# Interface changes in a minibinder against a plant syntaxin

The target was the syntaxin N-terminal domain-containing protein from Mesangiospermae.

Target sequence: MNDLLSDSFEIRRGQPSGGRDIELGANAPTSAGDQGMGDFFKKVQEIEKQNEKLDRLLRKLQDSHEESKAVTKAPAMKAIKQRMEKDVDEVGKVARYVKTKVEELDRENLSNRQKLGCGKGSGVDRSRTATTLYVAFQLF

Starting binder sequence: SSEEEAEEISEELSEEAEEILEEAEEKDLSALSIFRMFKSLVKRMKKKYPDSPRVVKKIAKAVFKQLVSALQ

A model of the two together, with the target as the first chain:
């Protein structure tokens, strides 16, 4: 997990906030570092959940297809087709969502390069790039 | 034979993927750029081996995972 030193550095302006907080008072390091990378990993986790949903829907479609081979009655066949049509529609919606989120991550990765210590080829930039590519793999 | 074809596919995909990796590291390409380059590679391979599209896809998935790992 990569902490973004630049995020911590940028937050400080005047030093500690006393706060509240917090009674940990101490600027809890996690609050500053977690803000940028926390959002990234949260989006990655959401994409992973949607990729799991895609996998389940595709398996359900395969099962429905196999079920249709054994069906001889029209009402049962109609029910299977209706269920498959609904599942195909859902696959499309989820896939479009995942594609959009991957594109969003890519744009954010490029923008993140403007932060100190996060420039092109930095460890943070490479980690964000590889992770984004990993979750895009499910769109193959 | 199909085993010979699978070995040719694997070697060519691995070689081309290594070229993609080298360019990605040289130019610090974005994830989408790398993804598009790899999809283009897979499309070319399916055209080159039209009788084996499932084999191309299976090998491409394995090669893609290796490429992602190498970027980290």
């Amino acid at each position: 997990m990569n902490d973004l030193l630049s995020d911590s550095f940028e937050i400080r302006r005047g030093q500690p906030s006393g706060g509240r907080d917090i009674e940990l008072g101490a600027n809890a390091p996690t609050s500053a570092g977690d803000q940028g990378m926390g959002d990234f990993f949260k989006k990655v986790q959401e994409i992973e959940k949607q990729n799991e949903k895609l996998d389940r829907l595709l398996r359900k479609l395969q099962d429905s297809h196999e079920e249709s081979k054994a069906v001889t009655k029209a009402p049962a066949m109609k029910a299977i087709k209706q269920r498959m049509e609904k599942d195909v529609d859902e696959v499309g919606k989820v896939a479009r969502y995942v594609k959009t989120k991957v594109e969003e991550l890519d744009r954010e990765n490029l923008s993140n390069r403007q932060k100190l210590g996060c420039g092109k080829g930095s460890g943070v930039d490479r980690s964000r790039t590889a992770t984004t590519l990993y979750v895009a793999f499910q769109l193959f | 034979s199909s085993e010979e074809e699978a070995e040719e596919i694997s070697e060519e995909l691995s070689e081309e993927a290594e070229e993609i990796l080298e360019e990605a590291e040289e130019k610090d390409l974005s994830a989408l750029s790398i993804f598009r380059m790899f999809k283009s590679l897979v499309k070319r391979m399916k055209k080159k081996y039209p009788d084996s599209p499932r084999v191309v896809k299976k090998i491409a998935k394995a090669v893609f995972k290796q490429l992602v790992s190498a970027l980290q």

All structures were computer models, and every effect on binding was predicted from them rather than measured.

## The end of helix 3

The first mutant had isoleucine in place of Leu71, which ended binder helix 3 and made a backbone hydrogen bond to the target's Arg126. Predicted binding was stronger, and this design became the baseline. Ile71 packed against target residues Thr129 and Ala130, suggesting that its branching suited that stretch of helix. Elsewhere in the binder, Gln72 took over the bond to Arg126, Asp28 gained a salt bridge to target Lys120, and Val68 lost contact with target Tyr134.

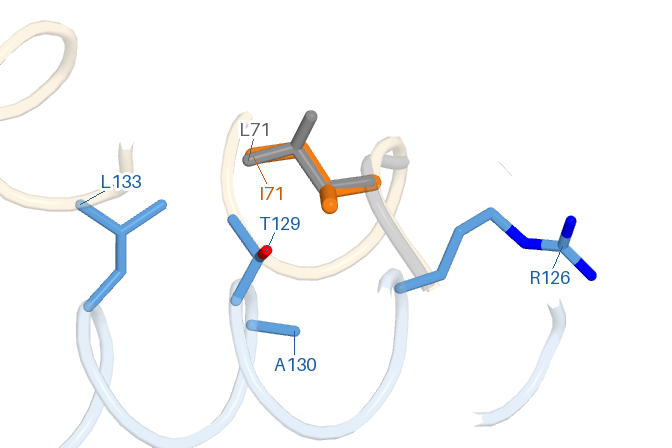
Isoleucine (orange) in place of Leu71 (gray, overlaid on the new pose), with target residues Arg126, Thr129, Ala130 and Leu133 in blue. The close-ups each come from a single predicted structure, whose polar contacts are dashed; the discussion ignores those that don't recur across predictions.

Tyrosine in place of Ile71 altered the side chain now resting on the target's Thr129 and Ala130. This mutant ranked lower. Tyr71 kept only the Ala130 contact and the binder shifted, probably to accommodate the ring. Binder Glu25 gained a salt bridge to target Arg126, but the new polar links from Asp28 and Gln72 disappeared.

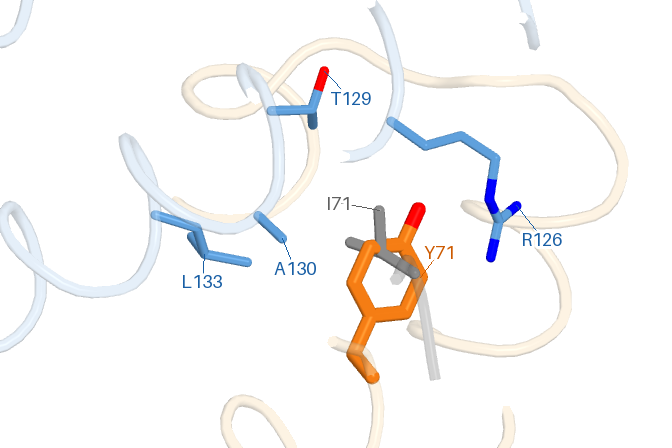
Tyrosine in place of Ile71, with target residues Arg126, Thr129, Ala130 and Leu133.

## The start of helix 2 and the preceding loop

The next mutant carried tyrosine in place of Ala31, a helix 2 residue that lay against the target's Thr129, Thr132 and Leu133 and made a backbone hydrogen bond to its Asp106. It was a far poorer predicted binder. No reliable bound arrangement emerged, most likely because a space that fitted a methyl group could not hold an aromatic ring.

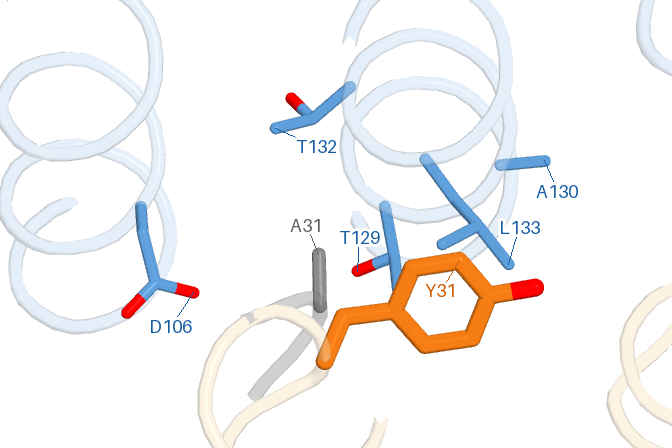
Tyrosine in place of Ala31, with target residues Asp106, Thr129, Thr132 and Leu133.

Methionine in place of Ser30 was combined with histidine in place of Leu32. The loop serine had hydrogen-bonded to target Asp106 and touched Leu110, while the helix 2 leucine had covered target Val102, Glu103 and Asp106, with a backbone hydrogen bond to the last. The modelled interaction got much weaker, and the binder could not be placed with confidence. Losing the serine hydroxyl or the leucine's nonpolar packing could each have been responsible, but this mutant did not separate them.

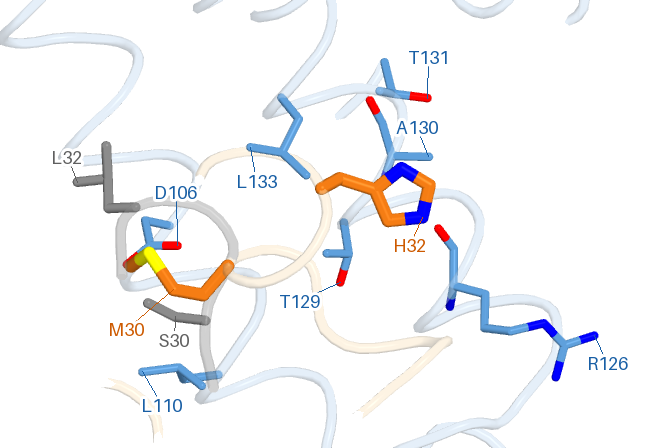
Methionine in place of Ser30 and histidine in place of Leu32, overlaid on the baseline pose, with target residues including Asp106, Leu110 and Thr129.

Asparagine in place of Ile34 put an amide where helix 2 had met the target's Leu133. Predicted binding was far weaker, with no dependable model of the complex. A polar group beside a leucine would be expected to shed water without gaining a hydrogen-bond partner in return.

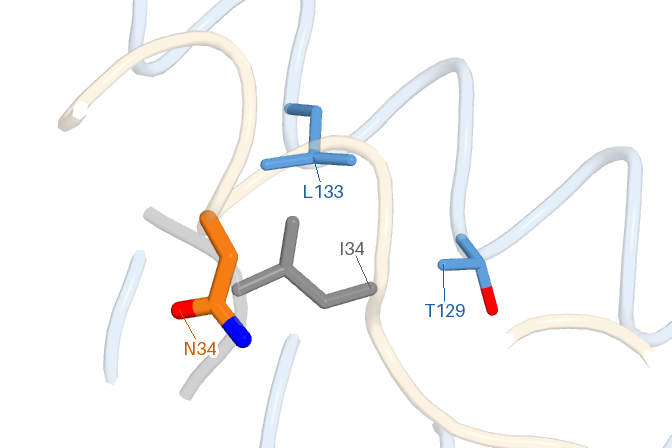
Asparagine in place of Ile34, overlaid on the baseline pose, with target residues Thr129 and Leu133.

Phenylalanine in place of Ser30 changed only the loop residue that bonded to target Asp106 and touched Leu110. The mutant ranked far lower, and its position on the target was uncertain. Like methionine, phenylalanine is bulky and has no hydroxyl, so both results were consistent with a need for a small hydrogen-bond donor here.

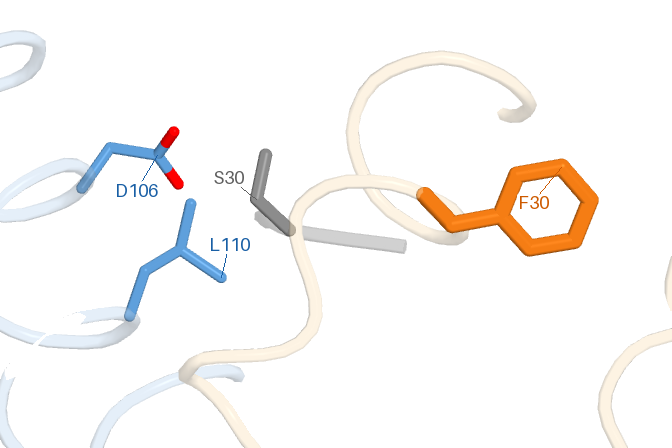
Phenylalanine in place of Ser30, overlaid on the baseline pose, with target residues Asp106 and Leu110.

## Along helix 3 to the C-terminus

Asparagine in place of Lys57 shortened a helix 3 side chain that only grazed the target's Asp7 and Phe140. The change was predicted to impair binding. Asn57 made no consistent contact, and binder Lys65 came away from target Phe137. A loose attraction between the lysine and Asp7 may have helped, although the contacts did not clearly explain the result.

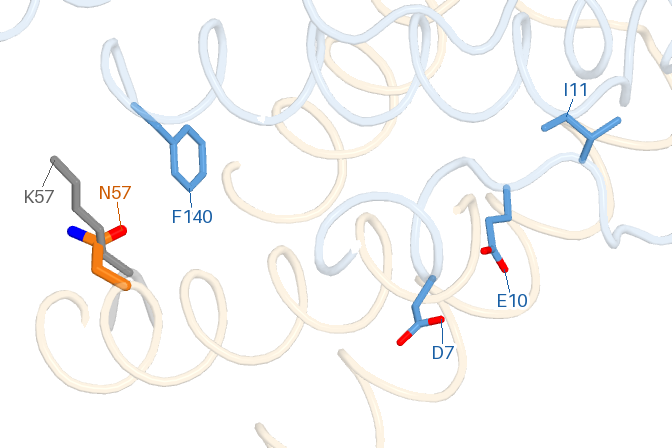
Asparagine in place of Lys57, with target residues Asp7, Glu10, Ile11 and Phe140.

Another mutant had threonine in place of Ile71, the partner of target Thr129 and Ala130. Its modelled interaction was much weaker. Thr71 merely brushed the target's Arg126, Ala130 and Leu133, although binder Val68 regained target Tyr134. Threonine branches like isoleucine but is smaller and polar, so the position appeared to need nonpolar bulk as well as a particular shape.

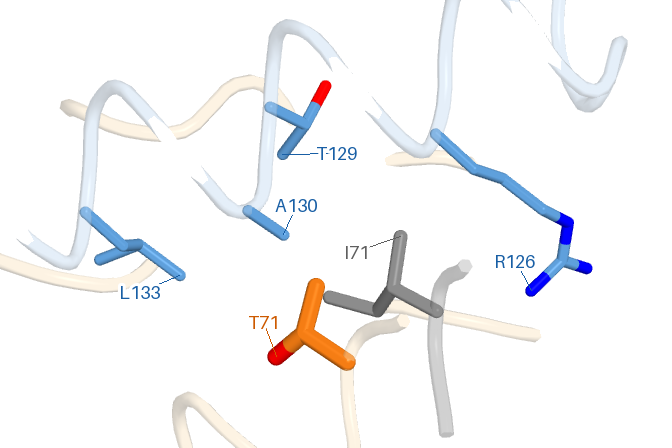
Threonine in place of Ile71, with target residues Arg126, Thr129, Ala130 and Leu133.

Asparagine in place of Arg54 removed a helix 3 charge that had no persistent partner on the target. Predicted binding was essentially unchanged, and the change was not kept. Asn54 found no partner either, as expected for a position outside the interface.

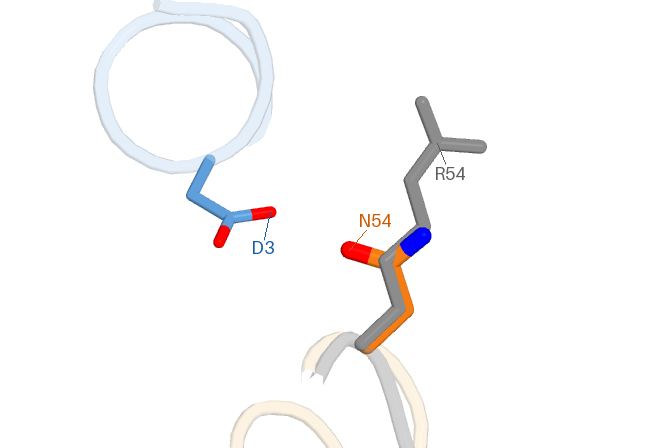
Asparagine in place of Arg54, with the earlier binder overlaid on the new pose and target residue Asp3 shown.

Serine in place of Val68 introduced a hydroxyl where helix 3 had pressed against the target's Ala130 and Leu133. This was a poorer predicted binder. The pose moved, leaving Ser68 against target Tyr134 and Phe137. Binder Lys61 lost target Phe137, binder Phe64 lost target Leu133, and binder Asp28 traded its salt bridge for contact with target Gly121. The valine's methyl groups had probably helped hold the helix in register on this nonpolar surface.

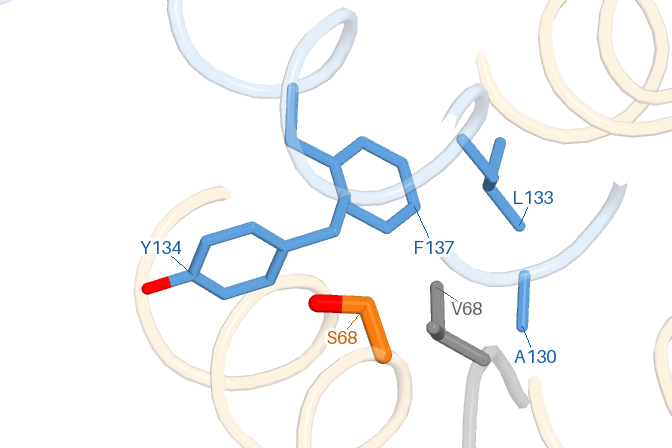
Serine in place of Val68, with target residues Ala130, Leu133, Tyr134 and Phe137.

Tyrosine was next tried in place of Lys65, a helix 3 residue lying against target Phe137. The mutant ranked about level with the baseline and was set aside. Tyr65 reached the target's Tyr134 as well as Phe137, but the added aromatic contact apparently offered no net advantage over lysine.

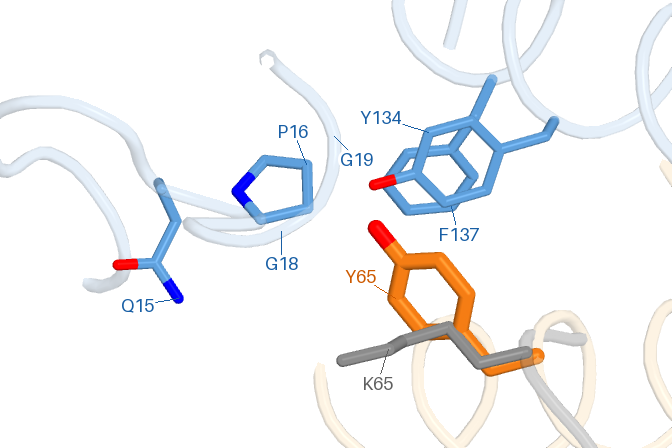
Tyrosine in place of Lys65, with target residues including Gln15, Pro16, Tyr134 and Phe137.

Tyrosine in place of Gln72 changed the binder's terminal residue, which touched target Ala130 and made a backbone hydrogen bond to Arg126. Predicted binding was weaker. Tyr72 lay on the target's Ser127 and Ala130 without that bond, suggesting that the new packing did not repay its loss.

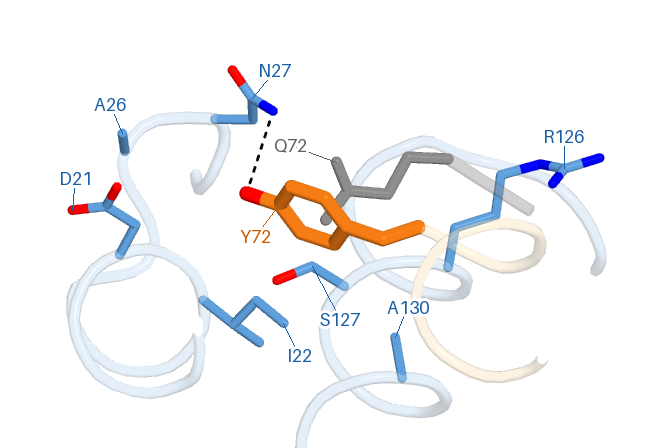
Tyrosine in place of Gln72, with target residues including Arg126, Ser127 and Ala130.

## The patch around the target's Asp106

Threonine in place of Leu32 revisited the helix 2 residue that spanned target Val102, Glu103 and Asp106. The modelled interaction got weaker. Thr32 kept the backbone hydrogen bond to Asp106 and added one from its side chain, but no longer reached Val102 or Glu103. Binder Ala31 also lost target Thr129, while Ile71 gained a backbone bond to target Arg126. Leucine's broader coverage seemed to be worth more than the added hydrogen bonds.

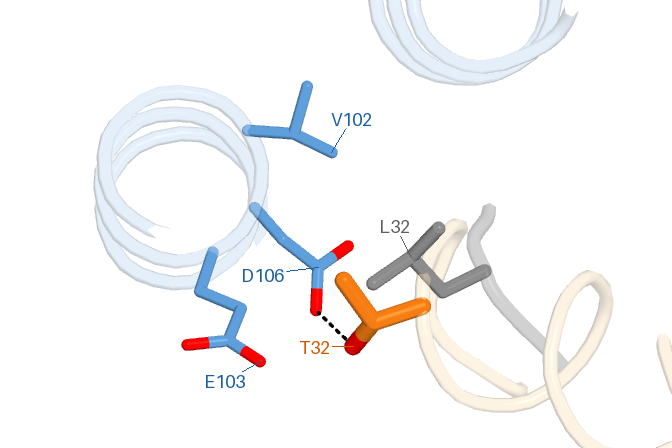
Threonine in place of Leu32, with target residues Val102, Glu103 and Asp106.

## The hydrophobic centre and its rim

Alanine in place of Phe64 removed a helix 3 ring that had contacted the target's Leu133 and Phe137. The change was predicted to improve binding and joined Ile71 in the baseline. Ala64 still touched Phe137, which now met the binder's Phe35 and Phe38 instead of its Lys61 and Lys65. Binder Leu67 also reached target Leu133. The smaller residue probably made room for Phe137 to settle against the aromatic rings of helix 2.

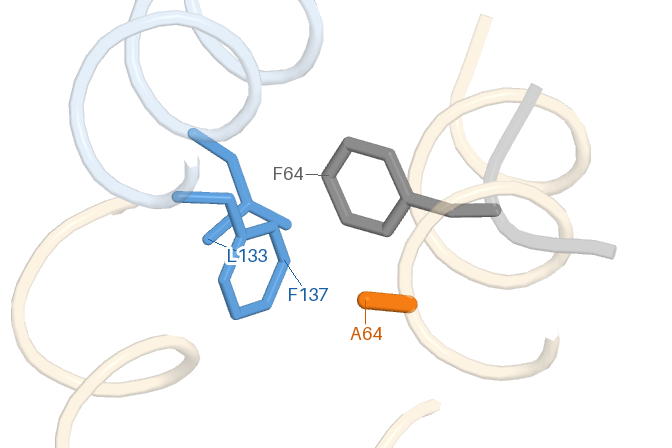
Alanine in place of Phe64, with target residues Leu133 and Phe137.

Glycine in place of Asp28 came together with tyrosine in place of Phe35. The loop aspartate had made a backbone hydrogen bond to target Arg113 and had both packed and formed a salt bridge with Lys120. The helix 2 phenylalanine had touched target Leu133, Ala136, Phe137 and Phe140. This mutant ranked higher, and both changes were carried forward. Gly28 kept only the Arg113 bond, Tyr35 kept all but Phe140, and binder Leu67 left target Leu133. These losses did not explain the gain. Glycine may have relaxed the loop, or tyrosine may have suited a partly exposed site, but neither was tested alone.

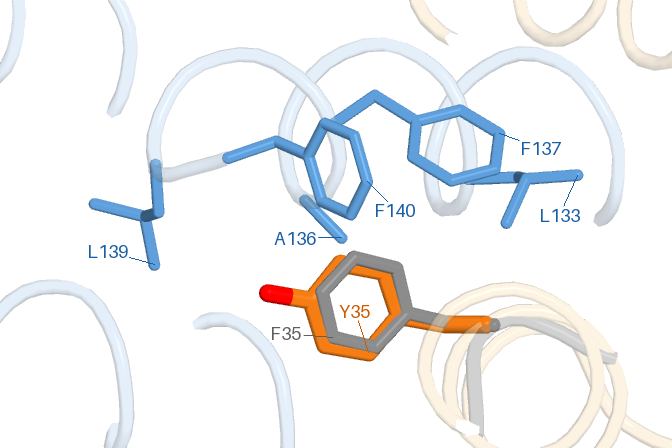
Tyrosine in place of Phe35, with target residues Leu133, Ala136, Phe137, Leu139 and Phe140.

Leucine in place of Glu25 altered a helix 1 residue that had paired with target Arg126 in the starting design but had no stable contact in the baseline. Predicted binding stayed about the same, and the change was not retained. Leu25 did not engage the target either, so this position probably contributed little.

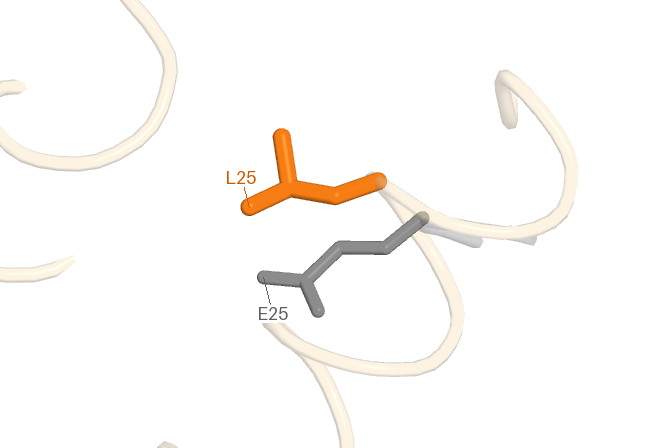
Leucine in place of Glu25, with no target residue near enough to be drawn.

## The complete interface

The best design combined glycine in place of Asp28, tyrosine in place of Phe35, alanine in place of Phe64 and isoleucine in place of Leu71. It was a far better predicted binder than the starting design, and its interface was modelled with confidence.

Final binder sequence: SSEEEAEEISEELSEEAEEILEEAEEKGLSALSIYRMFKSLVKRMKKKYPDSPRVVKKIAKAVAKQLVSAIQ

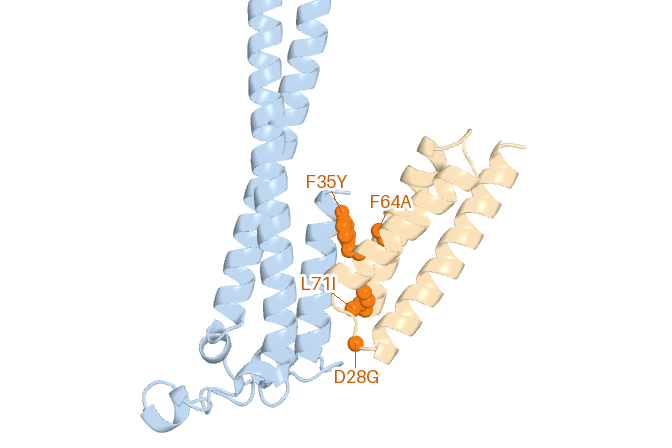
The final complex, with the target in pale blue, the binder in pale orange and the side chains that differ from the start as orange spheres.

Around the target's Asp106, the predictions favored a closely fitted start to binder helix 2: a small hydrogen-bond donor at position 30, a very small side chain at 31 and leucine's nonpolar reach at 32. Nearby, binder position 28 could do without its salt bridge, at least alongside Tyr35, while keeping its backbone bond to target Arg113.

Along the target's largely nonpolar stretch from Thr129 to Phe140, they favored branched aliphatic residues at binder positions 34, 68 and 71. A small residue was preferred at 64, apparently letting target Phe137 reach the binder's aromatic rings at 35 and 38. Lys57 and Gln72 were worth keeping over the replacements tried, whereas positions 25, 54 and 65 tolerated theirs.

The predictions argued against bulky rings at binder positions 30, 31, 64, 71 and 72, and against small polar residues at 32, 34, 68 and 71. Overall, they favored side chains matched to the available space over those that simply added contacts.